The target was a bacterial SCP2 domain-containing protein, possibly a single domain of a longer chain. Its binding site was a largely helical, hydrophobic patch bordered by charged residues.

Target sequence: MAKINFAKGAKKAGLAVMMADMIKANLKQKPEREKDLNALNGNIYLHAEDAEVDMTMVFKNGSLTVYRGKVGDPMISIAADSVTLLDLANISIKFGLPFYFDARGLAILWKLLTRQLKLKGLITHPIALTRFTKLMSVR

The binder was a 117-residue nanobody with the starting sequence: QLQLVESGGGLVQAGGSLRLSCTASGSTYGMGWFRQGPGKEREFVAYIRWDDGSTYYADSVKGRFTISRDNAKNTLYLQMNSLKSEDTAVYYCAALDYSDDYGPIVWGKGTRVTVSS

All structures were computer models, and effects on binding were predicted from them, not measured. Numbering ran sequentially along each chain. Each mutant was built from and compared with the working design, the best one so far.

The first mutant, S99T/I105T, changed binder Ser99, which grazed target Arg139, and Ile105, which rested against target Leu86. It came out behind in the prediction and had no reliable binding pose. A smaller, more polar residue at 105 may have covered the leucine less well in this setting, but the mutations were not tested separately.

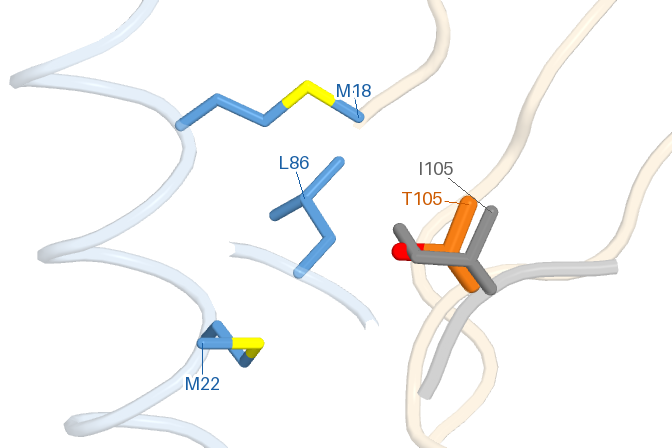
I105T near target Met18, Met22 and Leu86, with the old side chain gray, the new one orange and target residues blue. Only one of the repeated predictions is pictured each time, with dashes for its possible hydrogen bonds; only those that persist from model to model count as bonds in the text.

Y56D/D100E replaced Tyr56, which lay across target Lys11, Gly14 and Val17, and Asp100, whose backbone hydrogen-bonded to target Arg139. The result was a predicted loss, with the binder's placement uncertain. A short, charged aspartate was plausibly a poor cover for that stretch of helix.

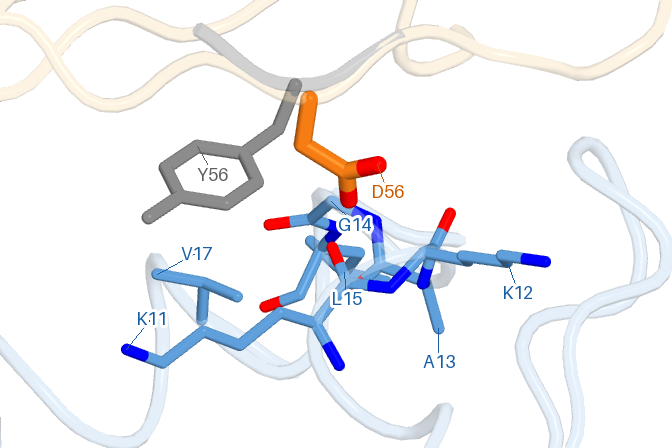
Y56D overlaid on the earlier pose, near target Lys11, Gly14 and Val17.

G30A/L96I altered Gly30, which had no consistent target contact, and Leu96, which touched target Met18 and Met22. The pair was predicted to weaken binding. Ala30 gained no steady contact and Ile96 kept both methionines, so the contacts did not explain the loss.

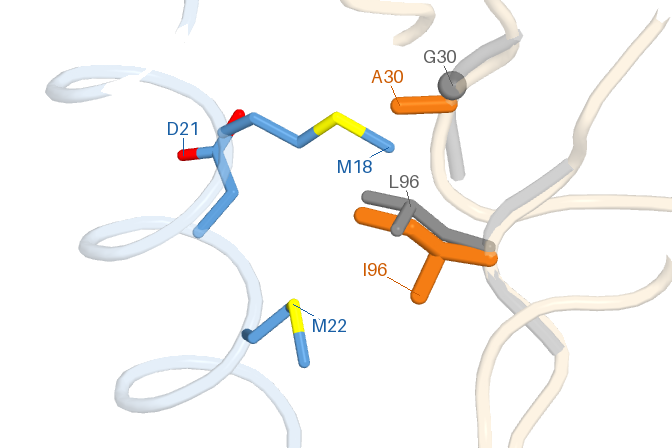
G30A/L96I near target Met18, Asp21 and Met22.

Y56F/G103V removed the hydroxyl from Tyr56, on target Lys11, Gly14 and Val17, and enlarged Gly103, which skimmed target Asn90, Val138 and Arg139. This mutant was expected to be a weaker binder and could not be placed reliably. Either the missing hydroxyl or a branched side chain in the loop could have been responsible.

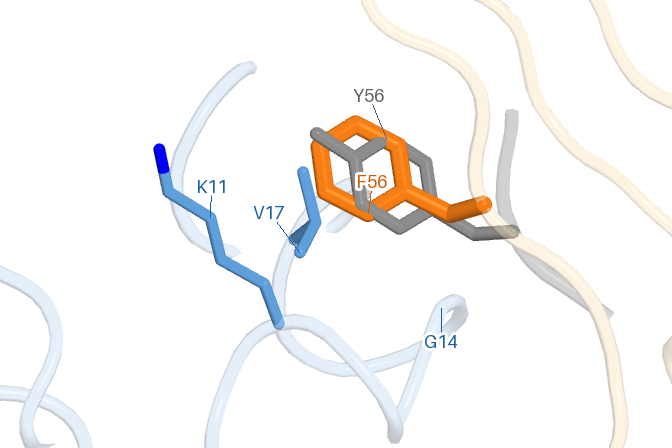
Y56F beside target Lys11, Gly14 and Val17.

Y47F/Y56G changed the same Tyr56 along with Tyr47, which contacted target Val17, Met18 and Asp21 and hydrogen-bonded to the aspartate. A large predicted loss followed, with no dependable pose. Phenylalanine lacked the bonding hydroxyl and glycine offered no ring, probably loosening adjacent holds on one helix.

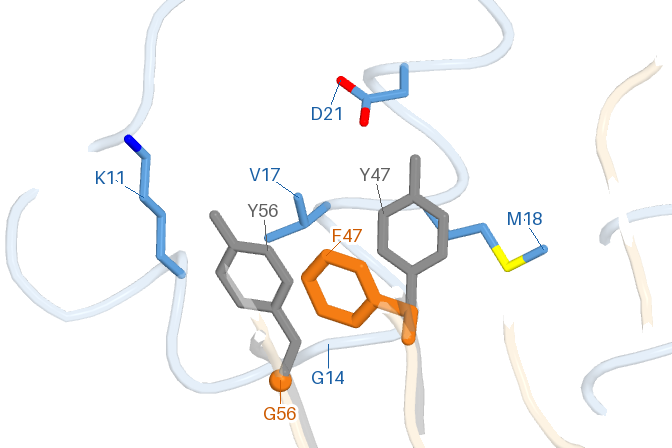
Y47F/Y56G overlaid on the earlier pose, near target Lys11, Val17, Met18 and Asp21.

Y56H/I105L exchanged the ring lying on target Lys11, Gly14 and Val17 and reshaped the side chain against target Leu86. It was predicted to be tolerated, with about the same binding, and was not adopted. His56 still touched target Gly14 and Val17 and hydrogen-bonded to the Lys11 backbone, while binder Leu105 retained its leucine partner. Both replacements apparently preserved the original roles.

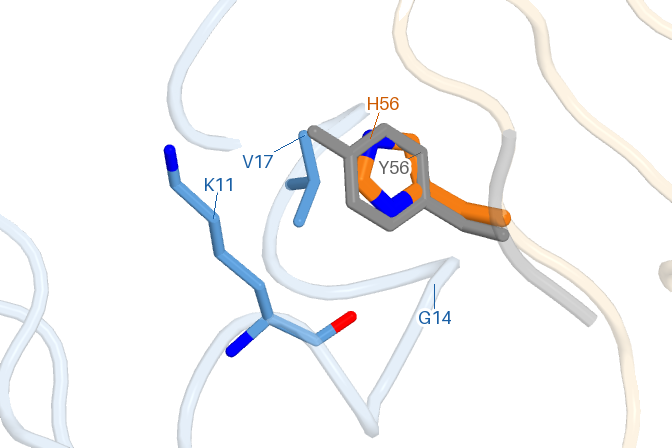
Y56H beside target Lys11, Gly14 and Val17.

L96I/G103P altered Leu96, against target Met18 and Met22, and Gly103, loosely adjoining target Asn90, Val138 and Arg139. The prediction was essentially unchanged, and the starting sequence remained the working design. Ile96 kept the methionines and Pro103 made only glancing contact. Changes elsewhere may have balanced out: binder Asp51 gained a salt bridge to target Lys24, while binder Asp59 lost its bridge to target Arg68.

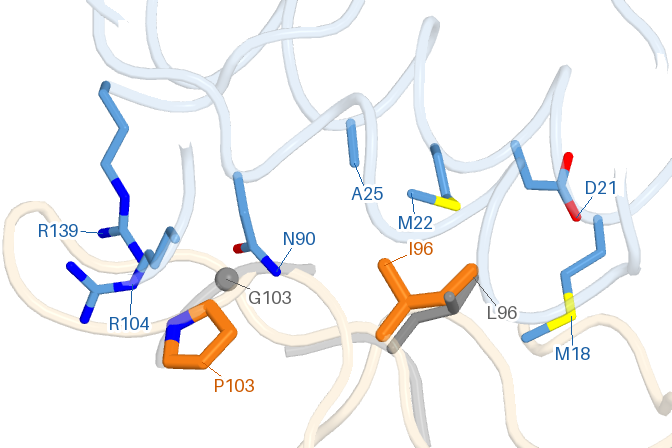
L96I/G103P near target Met18, Met22, Asn90, Arg104 and Arg139.

Y29D/G30I replaced Tyr29, which touched target Ala25, and Gly30, which lacked a steady partner. The mutant came out ahead in the prediction and became the working design. Asp29 formed a salt bridge with target Lys28, and Ile30 settled against target Met18 and Asp21. A complementary charge at the rim and added hydrophobic packing were both plausible contributors, although neither was isolated.

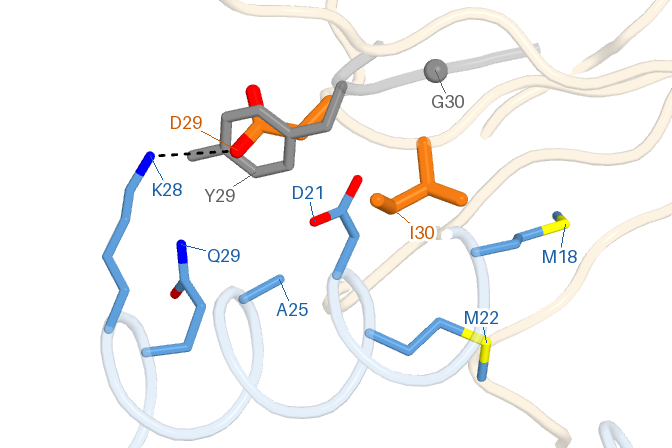
Y29D/G30I near target Met18, Asp21, Ala25 and Lys28.

I30P/Y47F changed the new Ile30, on target Met18 and Asp21, and Tyr47, hydrogen-bonded to that aspartate. It was predicted to be severely damaging, and no reliable complex emerged. Proline may have distorted the loop, and the bonding hydroxyl at 47 was again missing.

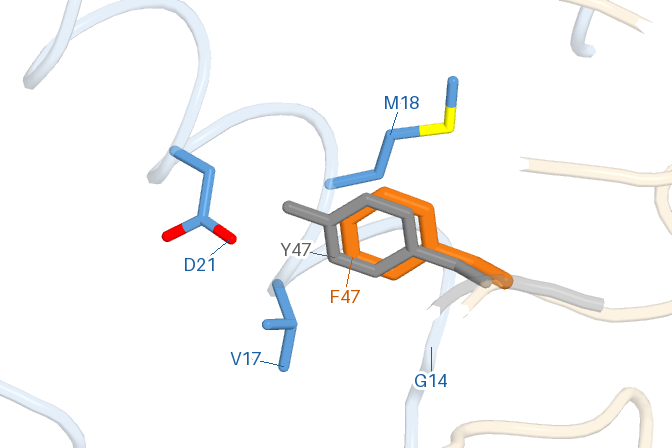
Y47F beside target Val17, Met18 and Asp21.

T55A/L96I altered Thr55, which had no stable target contact, and Leu96, which now lay against target Val138. This brought a predicted gain, and both mutations were carried forward. Ile96 reached target Met22 as well as Val138, binder Phe44 added contacts with target Leu15 and Met18, and Ala55 stayed unengaged. Since earlier mutants containing L96I had not come out ahead, the gain may have depended on T55A or the new residues at 29 and 30.

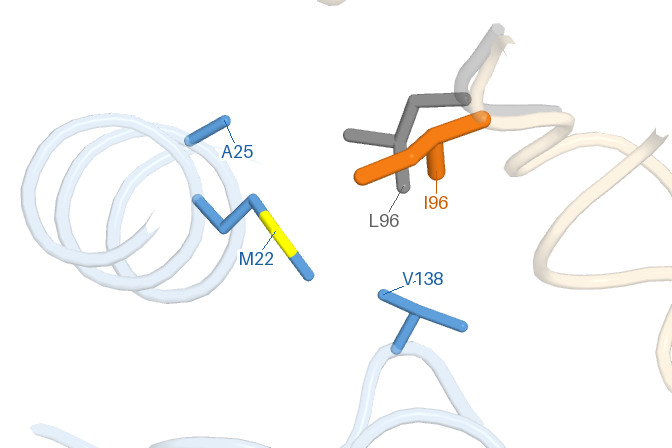
L96I near target Met22, Ala25 and Val138.

Y47V/I105H replaced Tyr47, on target Val17, Met18 and Asp21, and Ile105, which by now touched target Leu86, Ala89 and Asn90. The mutant fell far behind in the prediction and lacked a settled pose. Valine offered neither ring nor hydroxyl, and histidine may have fitted poorly beside the target leucine.

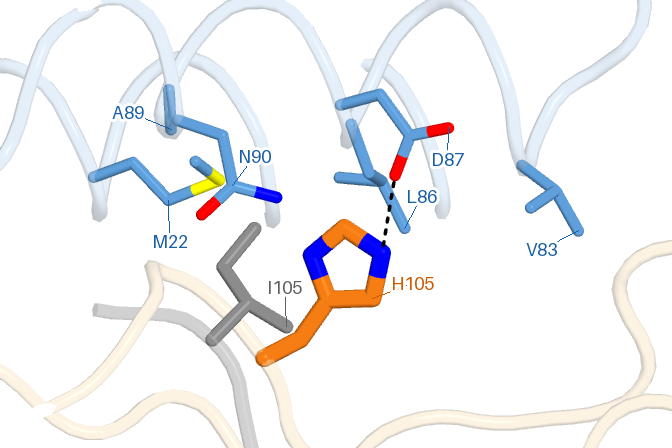
I105H near target Leu86, Ala89 and Asn90.

Y56L/Y98F changed Tyr56, still on target Lys11, Gly14 and Val17, and Tyr98, which touched target Ala25, Gln29 and Val138 and hydrogen-bonded to Asn26. Binding was predicted to weaken sharply, and the pose was uncertain. Losing the flat ring at 56, the hydroxyl at 98, or both could have accounted for this.

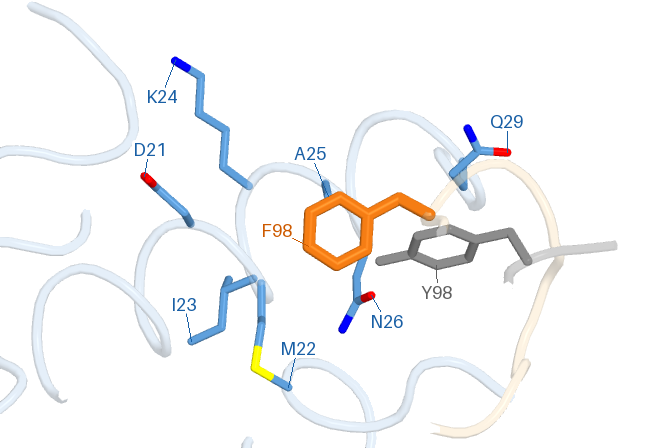
Y98F overlaid on the earlier pose, near target Ala25, Asn26 and Gln29.

I30V/Y56L shortened Ile30, against target Met18 and Asp21, and again replaced the ring over target Gly14 and Val17. The mutant was expected to be a much weaker binder and could not be positioned with confidence. The shared Y56L suggested that leucine suited this shallow helix surface poorly, although reduced packing at 30 may also have mattered.

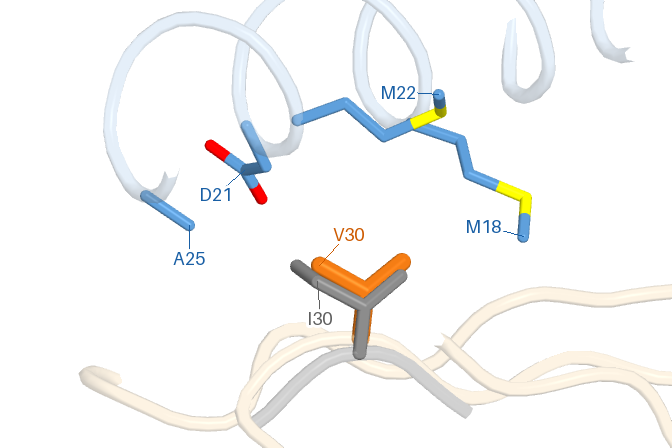
I30V near target Met18, Asp21, Met22 and Ala25.

G103P/I105T altered Gly103, which brushed target Arg104, and Ile105, which touched target Leu86, Ala89 and Asn90 and hydrogen-bonded to the asparagine through its own backbone. The pair was predicted to be advantageous and entered the working design. Pro103 pressed against target Arg104, while Thr105 kept the leucine contact and backbone bond and added a hydrogen bond to target Asn90. Binder Tyr102 gained hydrogen bonds to target Asp102 and the Arg104 backbone, although binder Tyr98 released target Asn26. Each mutation had appeared before without a predicted gain, so their value probably depended on context, perhaps with proline stiffening the loop to align its polar groups.

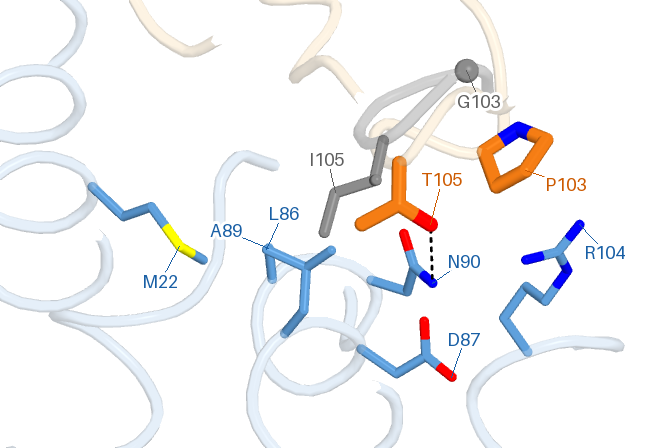
G103P/I105T near target Leu86, Asn90 and Arg104.

Y47I/Y102S replaced Tyr47, bonded to target Asp21, and Tyr102, which lay against target Asp102 and Arg104 and bonded to both. The predicted loss was large, with no trustworthy pose. Isoleucine had no hydroxyl and serine was probably too short, so separate parts of the interface may have suffered together.

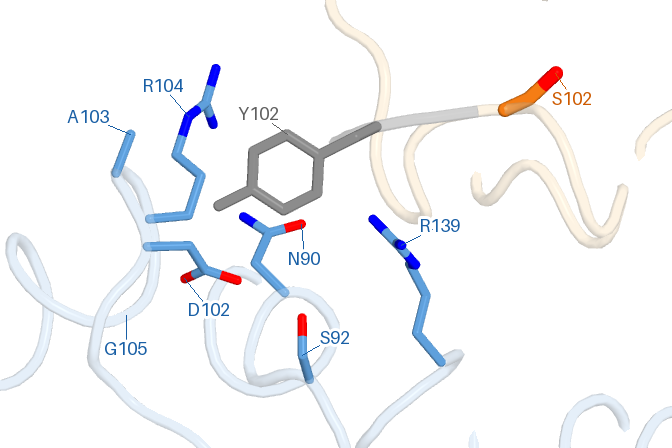
Y102S overlaid on the earlier pose, near target Asp102 and Arg104.

D97K/Y102H reversed the charge of Asp97, which only skirted target Val138, and changed the ring engaging target Asp102 and Arg104. It was predicted to weaken binding greatly, leaving the placement unresolved. Histidine may have lacked tyrosine's reach, or lysine may have been repelled by target Arg139.

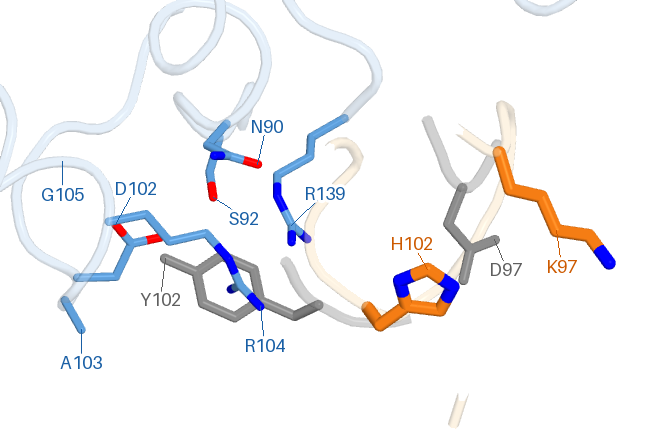
D97K/Y102H near target Asp102, Arg104 and Arg139.

The best design overall carried Y29D/G30I/T55A/L96I/G103P/I105T. It came out far ahead of the start in the prediction, with a confidently modelled interface.

Final sequence: QLQLVESGGGLVQAGGSLRLSCTASGSTDIMGWFRQGPGKEREFVAYIRWDDGSAYYADSVKGRFTISRDNAKNTLYLQMNSLKSEDTAVYYCAAIDYSDDYPPTVWGKGTRVTVSS

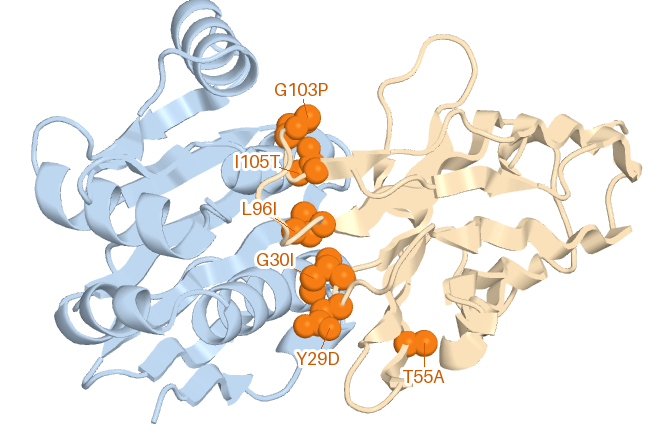
The final complex, with the target pale blue, the binder pale orange and side chains differing from the start as orange spheres.

The predictions favored hydrophobic cover for the target's central patch: binder Ile30 on target Met18 and Met22, Phe44 on target Leu15 and Met18, Phe34 and Trp107 on target Val83 and Leu86, and Ile96 and Tyr98 on target Val138. Around it, they favored rings able to hydrogen-bond: Tyr47 at target Asp21, Tyr102 at target Asp102 and Arg104, and tyrosine or histidine at binder position 56, over target Gly14 and Val17. Binder Pro103 and Thr105 together suited the edge formed by target Arg104 and Asn90. Binder Asp29 was retained, but its salt bridge was absent from the final model.

The predictions argued against replacing binder Tyr47 or Tyr102, putting aspartate, glycine, leucine or phenylalanine at 56, or exchanging Ile30 for proline or valine. Because every mutant carried two mutations, these preferences for individual positions remained inferences.